The starting design was a 63-residue minibinder that lay against the bifunctional protein PyrR, using its first strand and its first helix. All structures and statements about binding here came from computed predictions of the interface, with nothing measured.

Target sequence: MGAAGNTGSSGDSRELMSAADVGRTISRIAHQIIEKTALDGPDGPRVVLLGIPTRGVTLADRLARNIGEYSGVEVGHGALDITLYRDDLMQKPPRPLEATSIPAGGIDDALVILVDDVLYSGRSVRSALDALRDVGRPRVVQLAVLVDRGHRELPLRADYVGKNVPTSRSESVHVLLAEHDGADGVVISR

Starting binder: RRPLMARVKQIEENGKIYYLYTIEYEEDGKTKELHRKVKYKQTDTRKLVRKRLMDFREEFLAQ

Folding the sequences together gives this model.
Amino acid sequence: MGAAGNTGSSGDSRELMSAADVGRTISRIAHQIIEKTALDGPDGPRVVLLGIPTRGVTLADRLARNIGEYSGVEVGHGALDITLYRDDLMQKPPRPLEATSIPAGGIDDALVILVDDVLYSGRSVRSALDALRDVGRPRVVQLAVLVDRGHRELPLRADYVGKNVPTSRSESVHVLLAEHDGADGVVISR
Amino acid sequence: RRPLMARVKQIEENGKIYYLYTIEYEEDGKTKELHRKVKYKQTDTRKLVRKRLMDFREEFLAQ
Repeated sequence: MGAAGNTGSSGDSRELMSAADVGRTISRIAHQIIEKTALDGPDGPRVVLLGIPTRGVTLADRLARNIGEYSGVEVGHGALDITLYRDDLMQKPPRPLEATSIPAGGIDDALVILVDDVLYSGRSVRSALDALRDVGRPRVVQLAVLVDRGHRELPLRADYVGKNVPTSRSESVHVLLAEHDGADGVVISR
Repeated sequence: RRPLMARVKQIEENGKIYYLYTIEYEEDGKTKELHRKVKYKQTDTRKLVRKRLMDFREEFLAQ
């Protein structure tokens, strides 16, 4: 029997966030979104969360649920496949389409919050911005990430950051979510 | 009937690949789905697939 995580695991793995840390951080980001957007105020904007697959979608679902609970305002959420808009220098064949799902109200004139697990070079975010043009014309686009690990290659930043983690390029940051991995957490390895 | 979600995913049936477009909607307290299946073509871009999704949504909303 192979133990979970036995492939490629090293003795240099460290926990950056416990399951409790992840839960608290997602709650904090949900509160920050409510406060910054004023989505629950008079004339508040229509907010739509779009997750970048795979774990960004799960984070968007959790954030939307928390926002509904804390504010009493239901926000739309969905998923945005960015496969064809991943414009990195490694010109690989396209992978099969992961789900793209858009709330029925669409995104026109909405405040869209892109949600991802880790912000690194920023190229995934650029791809998401390109893909958004195919689905509508939002009024505002914001970005929420659980971890910003640095090493940006584009002039962009997230509007909501769970944890800023200085890393070397040789390190790997792994976000674990119960829906996929059996437990919540964030680990760093070499 | 009240629309809830518009989505597209790639599926495989009997060795053939399709794009399955779905409008999820509520009718009489029940969640229902309307599907449109389009055969995969290697020349189909993700941009075209997304446009087809949004066109399908607009058709549904117009009815």

The binder's first strand ran alongside a target strand and its adjoining loop, with backbone hydrogen bonds from binder L4, A6 and V8 to target A104, I102 and T100, respectively. On the binder's helix, R46 formed a salt bridge with target D81, K47 and R50 paired with target D134, and M54 rested against target V135. Each candidate carried one replacement and was compared with the baseline, the best design up to that point.

The sequence containing K9G was predicted to bind the target more loosely. K9, in the first strand, had only grazed target L97 and A99, yet the glycine candidate could not be placed reliably. Glycine's flexibility may have made the strand harder to hold in shape.

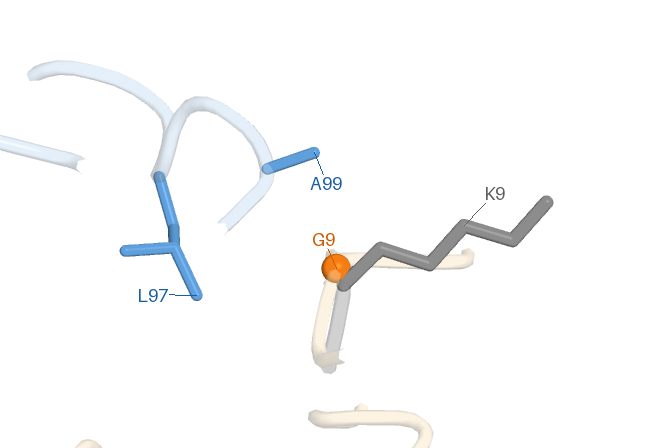
K9G is shown near target L97 and A99, with the old side chain in gray, the new residue in orange and target residues in blue. Each close-up shows one of several predicted models, with close polar atoms joined by dashes; the text follows the consensus of the predictions, so the two can differ.

Computed binding after R50K was greatly reduced. From the helix, arginine had hydrogen-bonded to the backbone of target D81, paired with D134 and touched A131 and V135. Lysine kept the charge but gave no dependable model of the complex, suggesting that positive charge alone was not enough here.

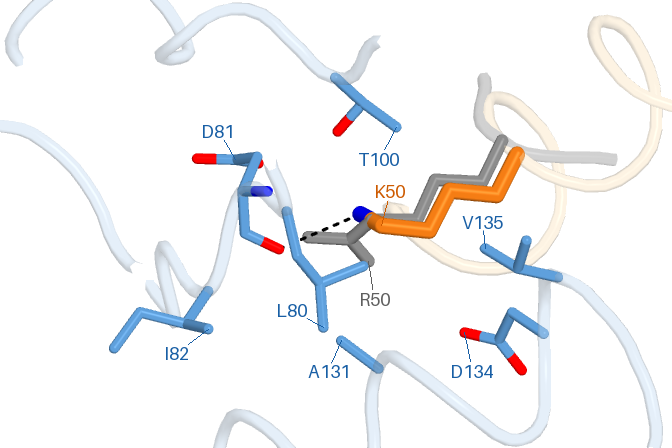
R50K is shown with target D81, A131, D134, V135 and their neighbors.

In the R50M variant, predicted recognition of the target was about equal to the baseline's. Methionine exchanged arginine's polar bonds for packing against target T100 and D134. Elsewhere, binder V8 and R46 lost touch with target L97, and R46 lost its hydrogen bond to the target R95 backbone. Gains and losses may have cancelled, and the starting design remained the baseline.

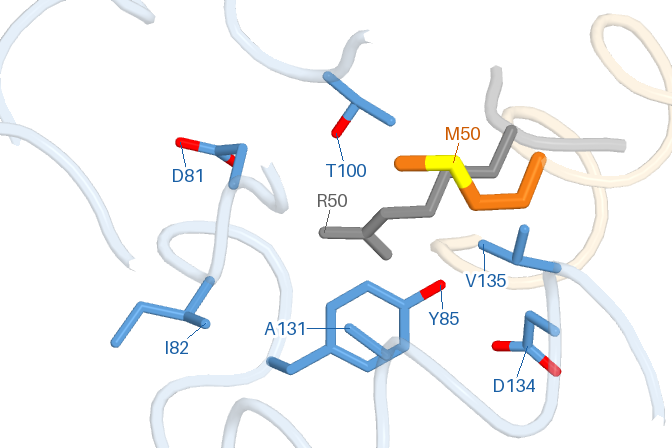
R50M is shown with target residues including D81, Y85, T100 and D134.

For this binder, R46G helped predicted binding. Arginine had reached from the helix to target D81, R95 and L97, whereas glycine merely brushed T83 and Y85. Binder L53 gained contact with target T100, while binder V8 lost contact with target L97. These contacts did not readily explain the gain, although the long side chain may have been awkward to fit beside the target's loops. R46G entered the baseline.

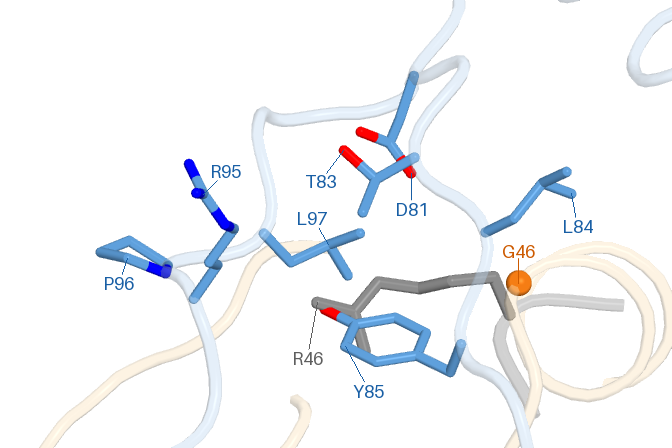
R46G is shown with target residues including D81, T83, Y85, R95 and L97.

Relative to the new baseline, M5D was predicted to strongly disfavor complex formation. M5 had lain across target S101, I102 and P103, in the middle of the paired strands, and with aspartate the binder's position became uncertain. A short, charged side chain was probably a poor cover for this largely nonpolar patch.

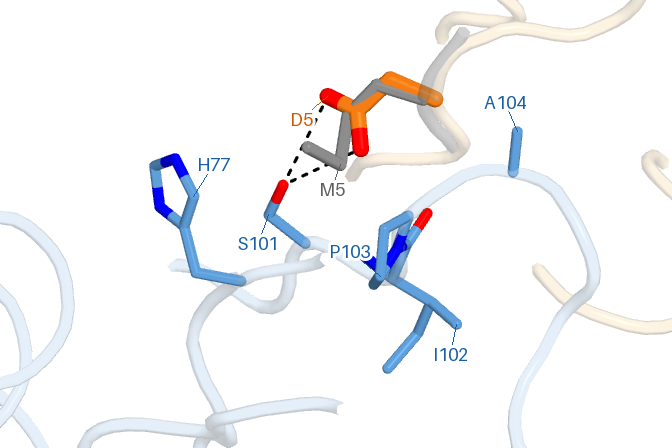
M5D is shown with target H77, S101, I102, P103 and A104.

With L4Y, recognition of the target was expected to deteriorate sharply. This strand position kept its backbone hydrogen bond to target A104, but binder P3 and R57 both lost their contacts with that residue. The larger ring may have disturbed the fit at this end of the interface.

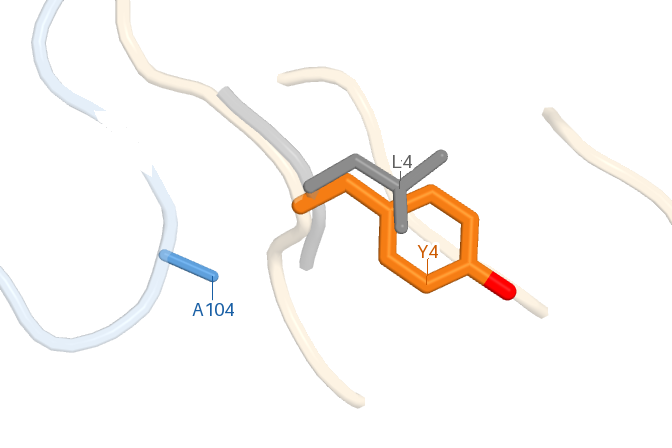
L4Y is shown beside target A104.

The sequence containing Q10P bound with about the same predicted tightness. In the baseline, this strand glutamine only skimmed target R95, P96 and L97, whereas proline settled against P96, L97 and E98. Binder I17 and Y19 also gained contacts with that loop, while binder L53 lost target T100. The added contacts brought no clear advantage, and Q10 stayed.

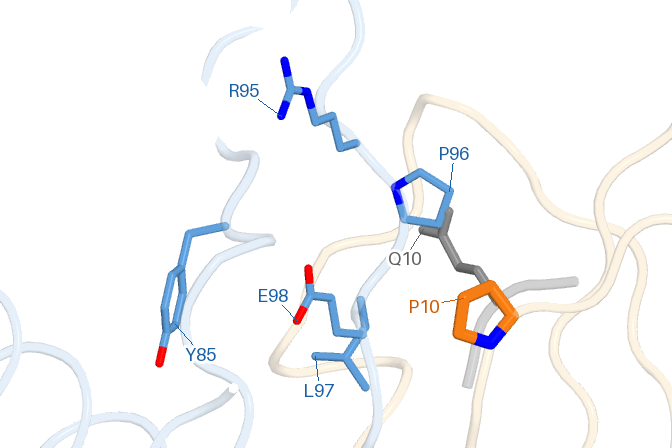
Q10P is shown with target Y85, R95, P96, L97 and E98.

Modelled binding after R7H was reduced. Both side chains leaned from the first strand onto target S101, so the contacts did not account for the difference.

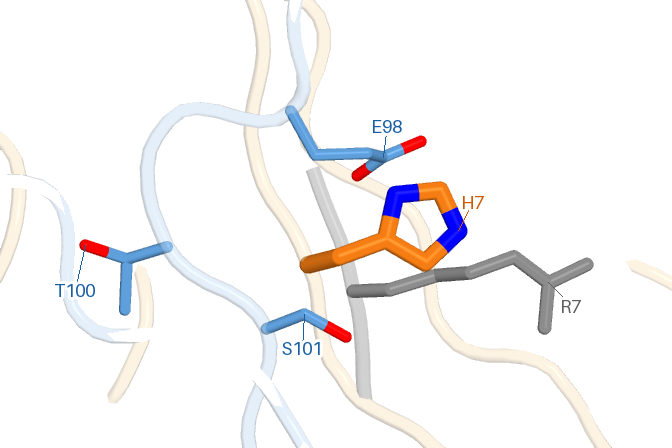
R7H is shown with target E98, T100 and S101.

In the K47R variant, computed recognition roughly matched the baseline's. Arginine preserved this helix position's packing and salt bridge with target D134, but also came near the positively charged target R133. Either basic side chain appeared able to serve D134, and lysine was retained.

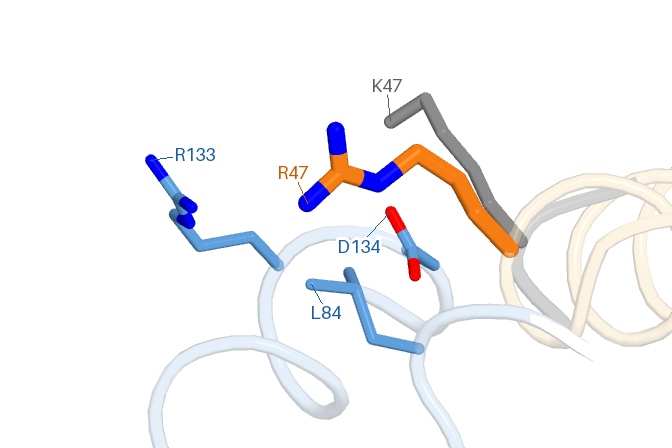
K47R is shown with target L84, R133 and D134.

For this binder, V8F hindered predicted binding. Phenylalanine kept the strand's backbone hydrogen bond to target T100, added one to A99 and lay against both residues. Binder L53, however, lost its contact with T100. Accommodating the ring may have cost more than its new contacts returned.

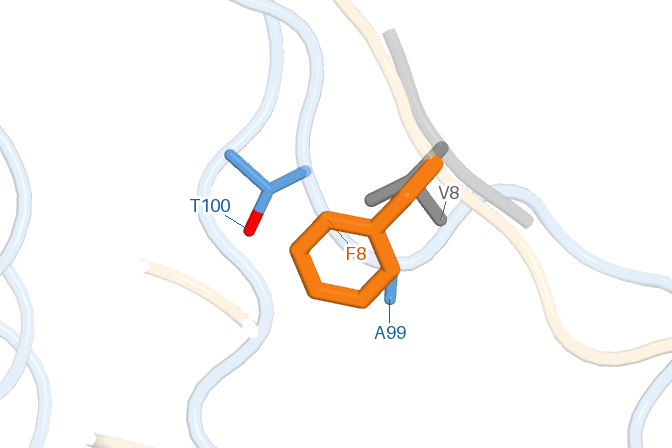
V8F is shown with target A99 and T100.

Relative to the baseline, which now carried G46, R50M was predicted to strongly favor complex formation. Arginine had formed salt bridges with target D81 and D134 in this background. Methionine instead nestled among target Y85, T100, D134 and V135, and the binder shifted. The backbones of binder G46 and K47 gained hydrogen bonds to target Y85, and binder Q10 gained one to the target L97 backbone. Binder P3 and R57 lost their hold on target A104, as did binder L53 on target T100.

The same replacement had been about neutral alongside R46. A reasonable inference was that removing that side chain left room for the helix to settle against Y85, where a flexible, nonpolar methionine fitted well. R50M was carried forward.

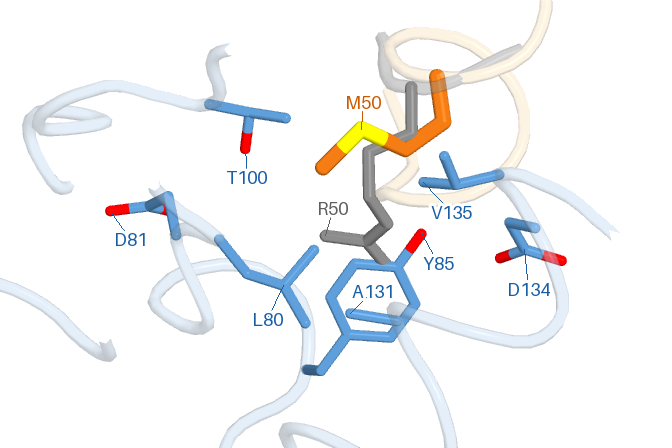
R50M is shown with target L80, D81, Y85, T100, A131, D134 and V135.

With R7W, recognition of the target was expected to deteriorate. Tryptophan touched target S101 as arginine had, and binder P3 and R57 even regained their contacts with target A104. As with histidine, the contacts left the decline unexplained.

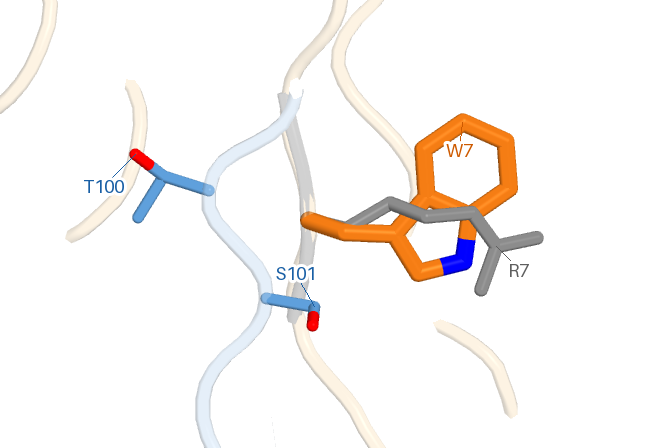
R7W is shown with target T100 and S101.

The sequence containing R7S was predicted to bind about as tightly as the baseline. Serine also touched target S101, which suggested that this strand position needed neither length nor charge, although both ring-bearing side chains had fared worse. R7 remained in place.

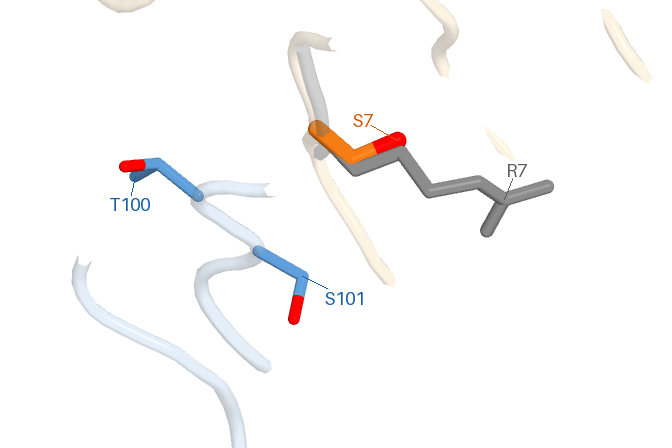
R7S is shown with target T100 and S101.

Computed binding after M50D was reduced. Aspartate hydrogen-bonded to target Y85 and still touched V135, but gave up methionine's packing against Y85, T100 and D134. Renewed contacts from binder P3 and R57 to target A104 did not make up the difference. The likely costs were lost nonpolar surface and a negative charge near target D81 and D134.

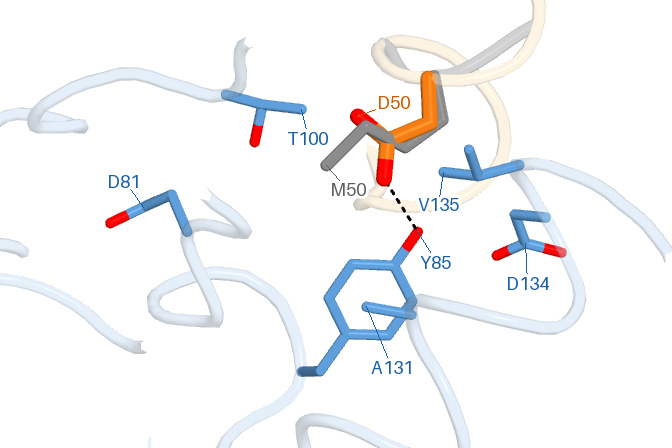
M50D is shown with target D81, Y85, T100, A131, D134 and V135.

For this binder, P3L helped predicted binding. Proline, at the start of the first strand, had by now only a glancing contact with target A104. Leucine rested against that alanine, and binder R57 recovered its hydrogen bond to the A104 backbone. The longer nonpolar side chain plausibly closed a gap left by the earlier shift. P3L joined the baseline.

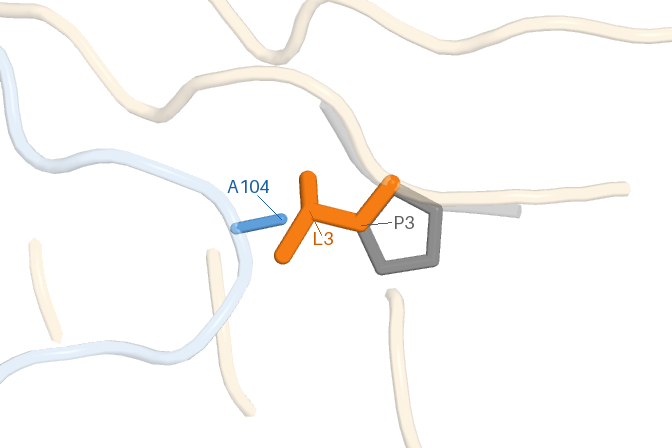
P3L is shown beside target A104.

Relative to that baseline, G46P was predicted to disfavor complex formation. Proline kept the backbone hydrogen bond to target Y85 and added packing against L84 and Y85. Its helix neighbor K47, however, lost both its backbone hydrogen bond to target Y85 and its salt bridge with target D134. The rigid ring may have pushed this part of the helix out of position, and G46 stayed.

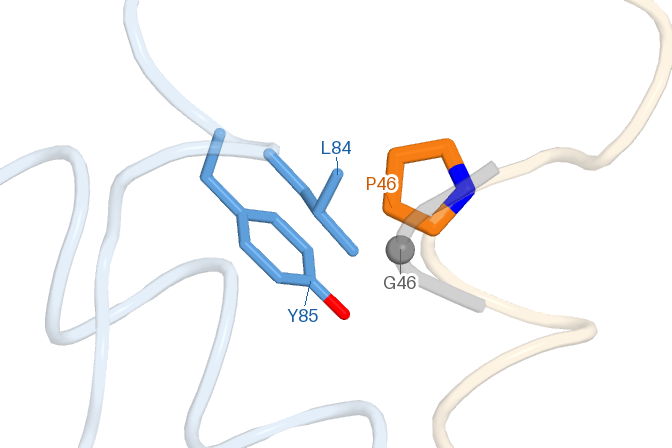
G46P is shown with target L84 and Y85.

The best design overall was P3L+R46G+R50M, which was predicted to bind far better than the starting design and had a confidently modelled interface.

Final binder: RRLLMARVKQIEENGKIYYLYTIEYEEDGKTKELHRKVKYKQTDTGKLVMKRLMDFREEFLAQ

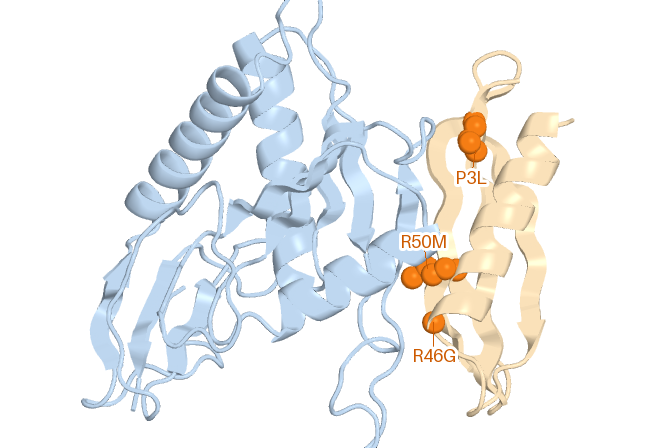
The final complex is shown with the target in pale blue, the binder in pale orange and the replacements P3L+R46G+R50M as orange spheres.

The predictions favored a binder that paired a strand with the target, through backbone bonds from binder positions 4, 6, 8 and 10 to target A104, I102, T100 and L97. Along that strand, they favored nonpolar side chains at position 3, where leucine met target A104, and position 5, where methionine covered target S101 to P103. Binder position 7 tolerated serine, and position 10 tolerated proline. The strand replacements to avoid were aromatic rings at 4, 7 and 8, aspartate at 5 and glycine at 9.

On the binder's helix, the predictions favored a basic residue at 47 for target D134, with V49 and M54 against target L84 and V135, and R57 bonded to the target A104 backbone. They disfavored arginine or proline at 46 and lysine or aspartate at 50. Above all, they favored glycine at 46 together with methionine at 50, a combination that set the helix backbone against target Y85 and a nonpolar side chain among target Y85, T100, D134 and V135.